The target is the heme response regulator HssR from Bacillota, possibly a single domain of it: MVKPFKLGELGARVEAHLRRENRGDSGSTAKFFDSLAINYDKRQVSYQDKEIPLTKKEFDIVELLTRNPGQVFDKERIYEVIWGYDGEGNSSIIVEHIRRIRKKFMEYTEKNYIETVWGIGYKWEN

The starting binder is a nanobody, numbered sequentially along its chain: QVQLQESGGGLVQAGGSLRLSCAASGSNGIINLMGWYRQAPGKQREFVAISFGTRLNYAGSVKGRFTISRDNAKNTVYLQMNSLEPEDTAVYYCNVDWGGSEYWGQGTQVTVSA

In silico complex, binder last:
């Protein structure tokens, strides 16, 4: 796959940034997964320099998963972290939110970044 | 490995207050997801409060009475518990996510007498 974008010219800078984050995952301002970039300060997700528009709750879920890649979060855990006591519904809304995030990502890439671990929950694909 | 050290539990009369602390060590940076759960005798462990970055969330049963806070320099999360009632009696557990793993403290007993 060819990655014809400005970020390709910034590859070395991006790679150095990732090495710093790998030594201290907490507190990082950004994470990169191939051509996908998560900017936590700006609350933006982009693929090959194109922003993937997410709602506030959708970004919150992506932040939770990407700050903890490989960790499986069940629906109750995601609901507790993102909605807390403010929830008008229950954890069942997580299924729909994951579906929306996946649909939006599929407009930009065929890679499945959010894996369903059947009977348990969801995790971010390393 | 992250290690968690909880403190601040004890016996208090109804209407009183306690402040729990949980200090995390062994991480190479700021821990973004820290929280509190509790387990009363004979019951399932239940969510109390969680801090994720700048976001704070609470269980409905404790909102307005409990306040979670954190000190990132010390990787320490706190739970200020006000207006305590006997129903708050439980072992309180600190919970932390770091490096793809979940860590739990040993628990601290909170007992609220009538």
């Amino acid at each position: 796959m060819v990655k014809p974008f400005k970020l390709g010219e910034l590859g070395a800078r991006v790679e150095a940034h990732l090495r710093r984050e790998n030594r201290g995952d907490s507190g990082s301002t950004a994470k990169f997964f191939d051509s996908l970039a998560i900017n936590y300060d700006k609350r933006q997700v982009s693929y090959q320099d194109k922003e993937i528009p997410l709602t506030k709750k959708e970004f919150d879920i992506v932040e939770l998963l990407t700050r903890n890649p490989g960790q499986v979060f069940d629906k109750e855990r995601i609901y507790e972290v993102i909605w807390g006591y403010d929830g008008e519904g229950n954890s069942s809304i997580i299924v729909e939110h994951i579906r929306r995030i996946r649909k939006k990502f599929m407009e930009y890439t065929e890679k499945n970044y959010i894996e369903t671990v059947w009977g348990i929950g969801y995790k971010w694909e390393n | 490995q992250v290690q968690l050290q909880e403190s601040g539990g004890g016996l208090v009369q109804a209407g009183g207050s306690l402040r729990l602390s949980c200090a995390a060590s062994g991480s190479n940076g700021i821990i973004n997801l820290m929280g509190w759960y509790r387990q009363a005798p004979g019951k399932q462990r239940e969510f109390v409060a969680i801090s994720f970055g700048t976001r704070l969330n609470y269980a409905g049963s404790v909102k307005g009475r409990f306040t979670i806070s954190r000190d990132n320099a010390k990787n320490t999360v706190y739970l200020q518990m006000n207006s305590l009632e006997p129903e708050d009696t439980a072992v309180y557990y600190c919970n932390v996510d770091w490096g793809g793993s979940e860590y739990w403290g040993q628990g601290t007993q909170v007992t609220v007498s009538a």

Nothing here was measured, and every structure and effect described is a computed prediction.

The first mutant combines G53L in CDR2 with G100K in CDR3 and is predicted to boost binding. Neither glycine offered much contact, whereas L53 rests against the target's S26 and R67, and K100 against its G70. The pose shifts, and the binder's N32 trades packing on target R67 for a hydrogen bond to target N68. The added surface may help, but the credit cannot be divided between the mutations. Both are kept, making this the current lead.

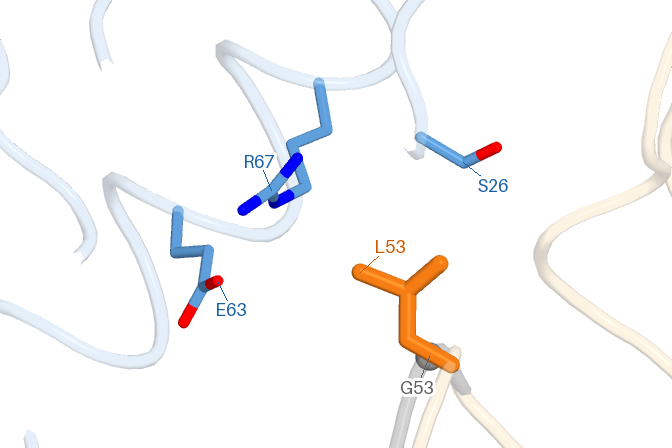
G53L near target S26, E63 and R67, with the old binder overlaid on the new pose, the old side chain gray, the new one orange and target residues blue. Throughout, dashed lines are the polar contacts of just the one model drawn; only those that persist from model to model count as bonds in the text.

Pairing N57V in CDR2 with N95W in CDR3 ranks far worse, and no reliable pose emerges. In the current lead, N57 hydrogen bonds to the backbone of the target's V81, and N95 to its R77. Hydrophobic replacements probably cannot stand in for these amides, though either mutation could be responsible.

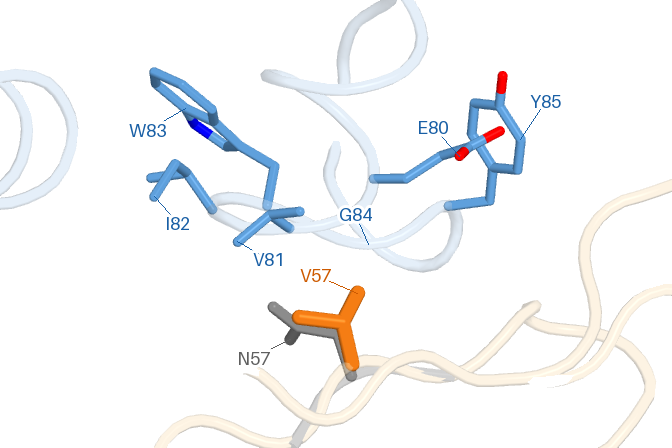
N57V overlaid on the earlier pose, beside target residues E80 through Y85.

L33W, in CDR1, is predicted to diminish binding sharply. The leucine nestles against the target's F73 and V81, but with tryptophan the nanobody cannot be placed with confidence. A double ring may simply be too large for this space.

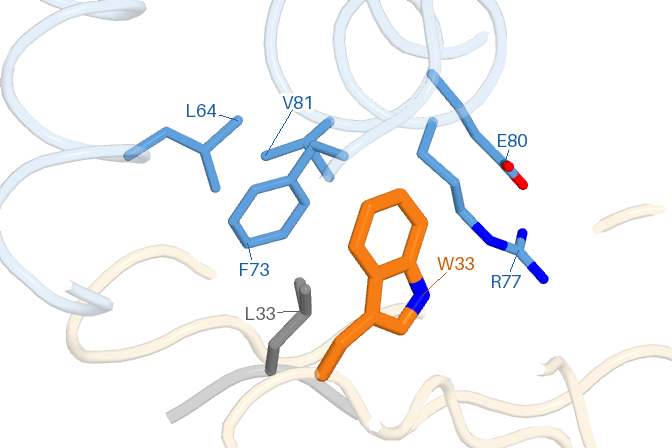
L33W with target L64, F73, R77, E80 and V81.

The CDR2 mutation R55K leaves the ranking about level. The arginine forms a salt bridge with the target's D60 and packs against V81, despite the like charge of target R43 nearby. In a shifted pose, lysine lies against the target's I82 and near its positive K57. That particular salt bridge therefore seems dispensable, at least with another long, positive side chain. The current lead keeps arginine.

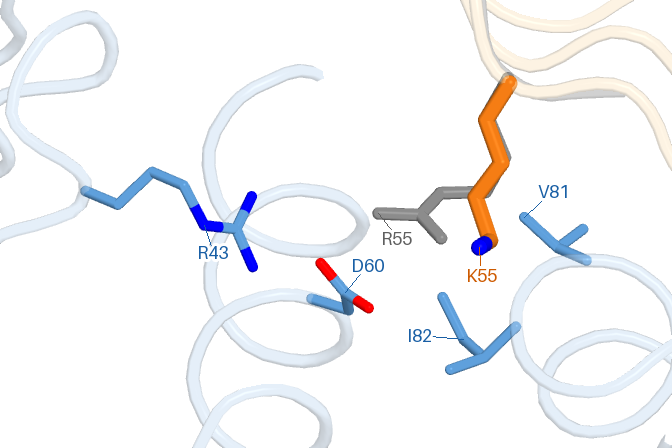
R55K with target R43, D60, V81 and I82.

Reversing a CDR3 charge with K100D ranks worse. The lysine's contact with target G70 disappears, the pose moves, and the aspartate only grazes target Q71. A short acid may suit this spot poorly, although no lost salt bridge accounts for the drop.

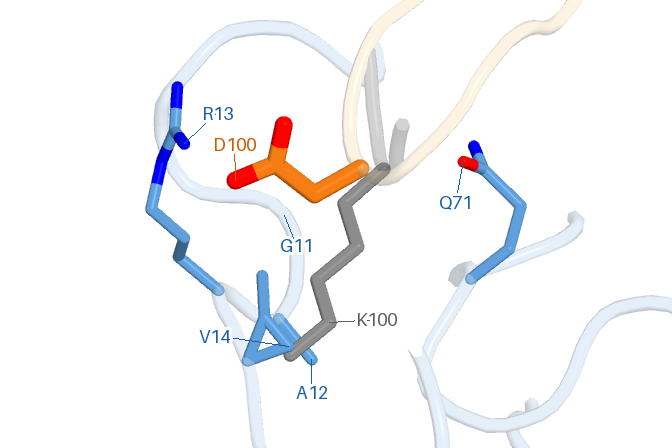
K100D with target G11, A12, R13, V14 and Q71, the old binder overlaid on the new pose.

With R55S, the mutant ranks far worse and has no dependable pose. Serine has neither the charge nor the length that let arginine engage the target's D60 and V81. Lysine retains both properties, which may be why it is tolerated.

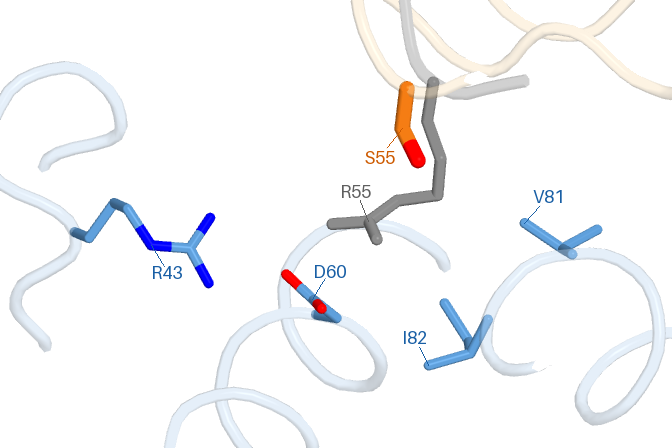
R55S with target R43, D60, V81 and I82.

Together, L33V and R55N are predicted to diminish binding. Both side chains are shorter than before. V33 loses the packing against target F73 and V81, while N55 merely brushes target D60, V81 and I82, with no salt bridge. A new hydrogen bond from the binder's N32 to the backbone of target R67 apparently cannot compensate, and the cost of each mutation remains unknown.

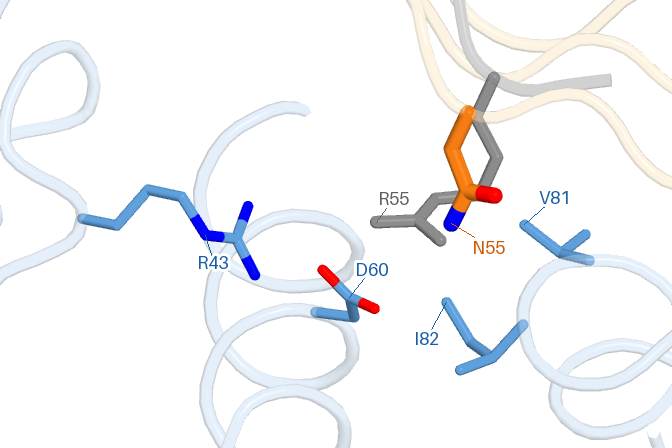
R55N with target R43, D60, V81 and I82.

S101G, in CDR3, makes little difference to predicted binding. The serine hardly meets target Q71, whereas the glycine hydrogen bonds to it through its backbone. As the pose shifts, however, the binder's N32 gives up its bond to target N68 and settles against S26. Gains and losses may cancel, and serine stays.

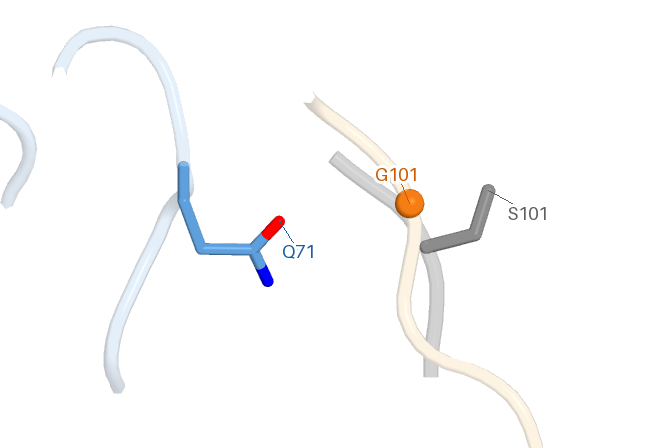
S101G beside target Q71.

The CDR2 mutant I50H ranks far worse, yielding no trustworthy pose. Isoleucine lies against the target's R77 and V81. A flat, polar histidine ring is plausibly a poor partner for the valine, and gains little from being next to an arginine.

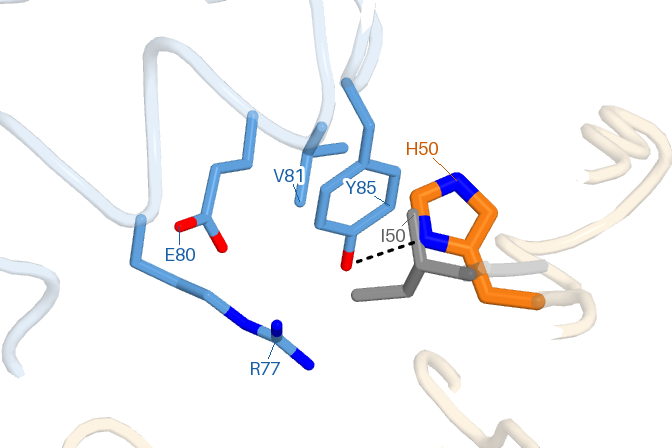
I50H with target R77, E80, V81 and Y85.

R55Y is predicted to diminish binding greatly, and the pose becomes uncertain. Tyrosine is large, but it is neutral and far less flexible than the arginine that reaches target D60 and V81. Size alone does not appear to satisfy this position.

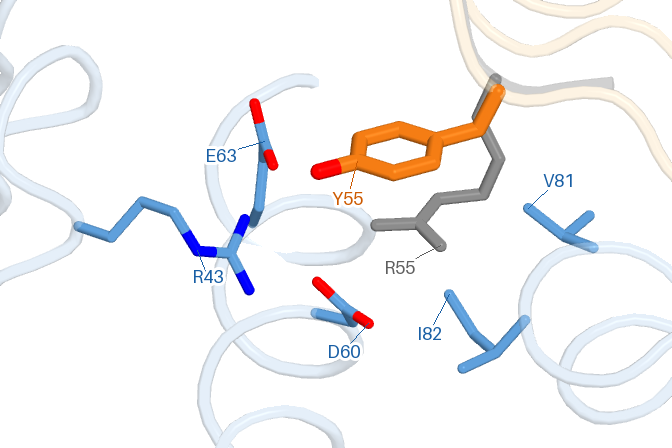
R55Y overlaid on the earlier pose, with target R43, D60, E63, V81 and I82.

Combining L33I with K100G gives about the same ranking as the current lead. Isoleucine holds on to target F73 but not V81, and glycine lets go of target G70. In the shifted pose, the binder's N57 gains a hydrogen bond to the backbone of target E80, while its N32 loses the one to N68. K100 is thus not essential in this setting, though the mutations could offset each other. Neither is kept.

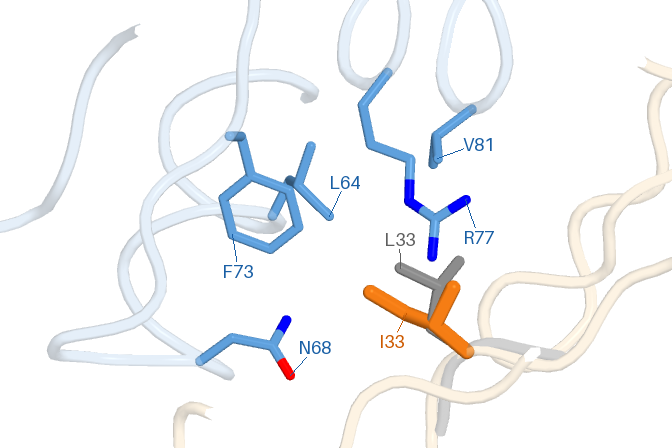
L33I with target L64, N68, F73, R77 and V81.

G99D, in CDR3, is predicted to boost binding substantially. Its own contacts do not explain why, since aspartate, like glycine, only skims target Q71. The pose changes, with the binder's S101 gaining a backbone hydrogen bond to Q71 and its L33 leaving target V81. The effect may be indirect, through charge or a less flexible loop. This mutant becomes the current lead.

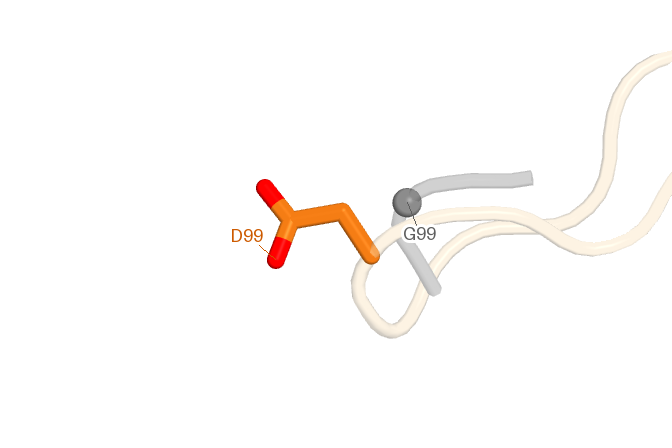
G99D, with no target residue near enough to be drawn.

On its own, N57L ranks far worse and produces no convincing pose. The asparagine now hydrogen bonds to the backbone of target E80 and V81 and sits against G84. Leucine is similar in size but has no polar group to offer that backbone. Losing the amide could also explain the earlier result for the mutant containing N57V.

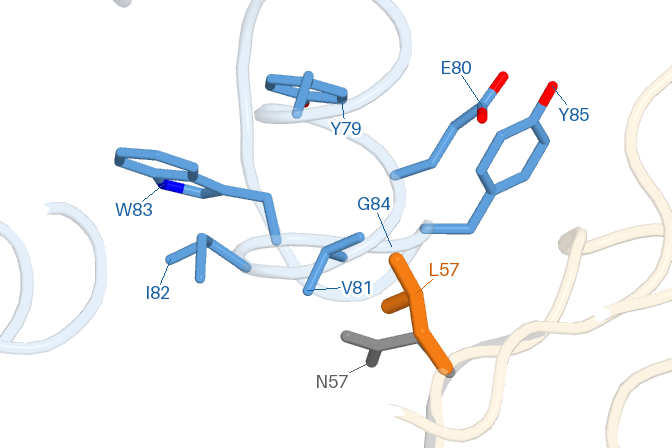
N57L overlaid on the earlier pose, beside target residues Y79 through Y85.

The CDR3 mutation D97P ranks better. Proline keeps the packing against target Q71 but gives up the aspartate's salt bridge with target R77. Elsewhere, the binder's framework residue F47 gains contact with target Y85, while its Y58 loses a backbone hydrogen bond to that same residue. Proline restricts the backbone and may hold the loop in a useful shape, outweighing the lost charge pair. P97 joins the current lead.

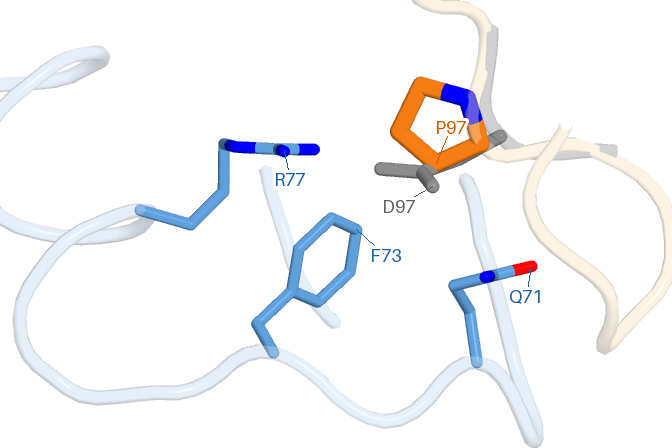
D97P with target Q71, F73 and R77.

D99R is predicted to diminish binding by a wide margin. The pose shifts, the arginine makes only glancing contact with target Y85 and D86, and the binder's framework residue Y37 stops packing against target E80. With aspartate ahead of both glycine and arginine, negative charge may be favored here, though no direct partner for it appears.

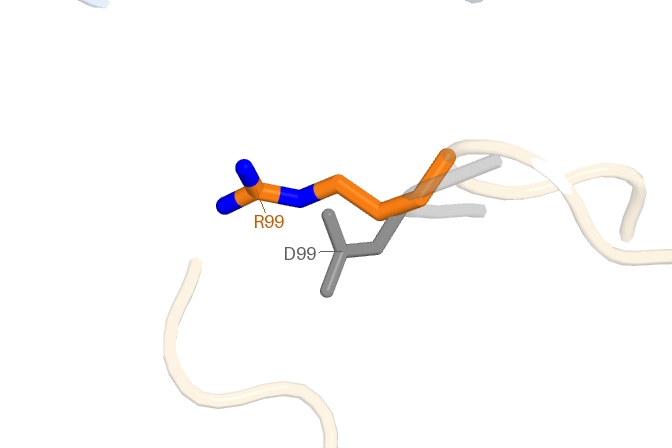
D99R with the old binder overlaid on the new pose and no target residue near enough to be drawn.

The double mutant P97N and K100G ranks worse. Asparagine packs against target Q71 and adds a hydrogen bond to it, but glycine loses the lysine's contact with target G70 and its backbone bond to Q71. Both mutations should loosen CDR3. Since K100G was tolerated alongside L33I, losing proline is a reasonable suspect, but this pair cannot settle the matter.

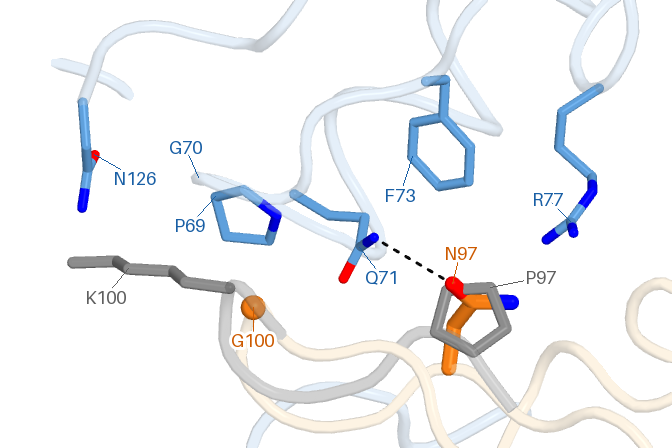
P97N and K100G with target P69, G70, Q71, F73, R77 and N126.

Predicted binding is essentially unchanged by W98R in CDR3. Tryptophan has little contact with target Q71, while arginine bonds to it through the backbone, and the binder's Y58 regains its backbone bond to target Y85. Such a drastic swap having so little effect suggests that this side chain contributes little. W98 stays.

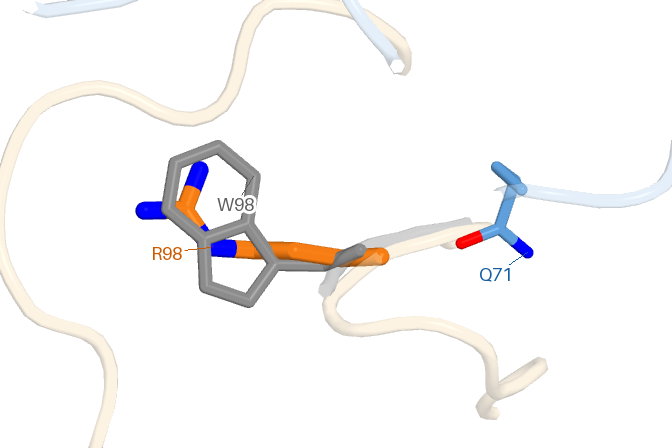
W98R beside target Q71.

F52L, in CDR2, ranks far worse. Phenylalanine spans the target's E63, L64, R67 and V81, whereas leucine reaches only L64 and V81. The binder's N57 also loses its bond to the backbone of target E80, and its F47 leaves Y85. Gains between binder Y58 and target Y85, and between binder P97 and target F73, do not make up for this. The broad aromatic face seems to matter, beyond hydrophobicity alone.

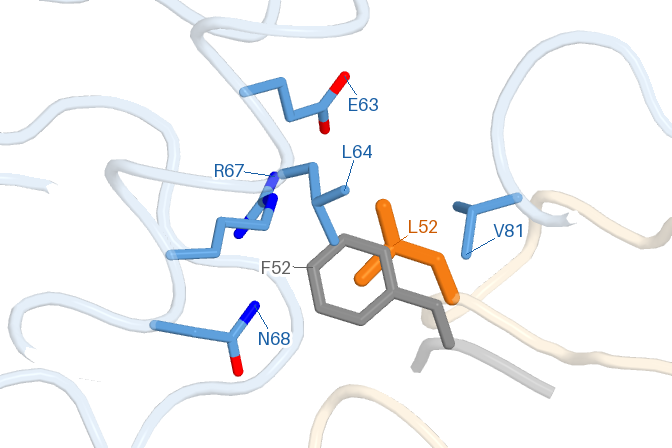
F52L with target E63, L64, R67, N68 and V81.

The best design overall carries G53L, D97P, G99D and G100K. It ranks far better than the start and has a confidently predicted interface: QVQLQESGGGLVQAGGSLRLSCAASGSNGIINLMGWYRQAPGKQREFVAISFLTRLNYAGSVKGRFTISRDNAKNTVYLQMNSLEPEDTAVYYCNVPWDKSEYWGQGTQVTVSA

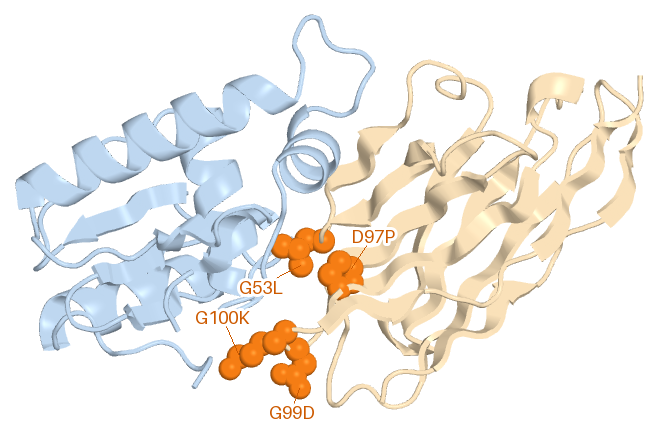
The whole final complex, with the target pale blue, the binder pale orange and side chains that differ from the start as orange spheres.

Against HssR, the predictions favor a binder that covers the helical surface around the target's L64 and V81, and its neighbor F73, with well-fitted hydrophobic side chains. That means an aromatic F52, an aliphatic I50, and leucine or perhaps isoleucine at binder position 33. L53 extends the cover to target R67, though it was never tested alone.

Around this patch, they favor a long, positive side chain at binder position 55, near target D60, and asparagine at 57 to meet the backbone of target E80 and V81. In the best design, the binder's Y37, N95 and E102 also make polar contacts with target R77, and its K63 pairs with target D86. In CDR3, proline at 97 and aspartate at 99 each improve predicted binding, possibly by shaping the loop beside target Q71, while positions 98 and 101 look more forgiving.

The binder changes to avoid are tryptophan at 33, histidine at 50, leucine at 52, a neutral residue at 55, a hydrophobic one at 57, arginine at 99 and aspartate at 100.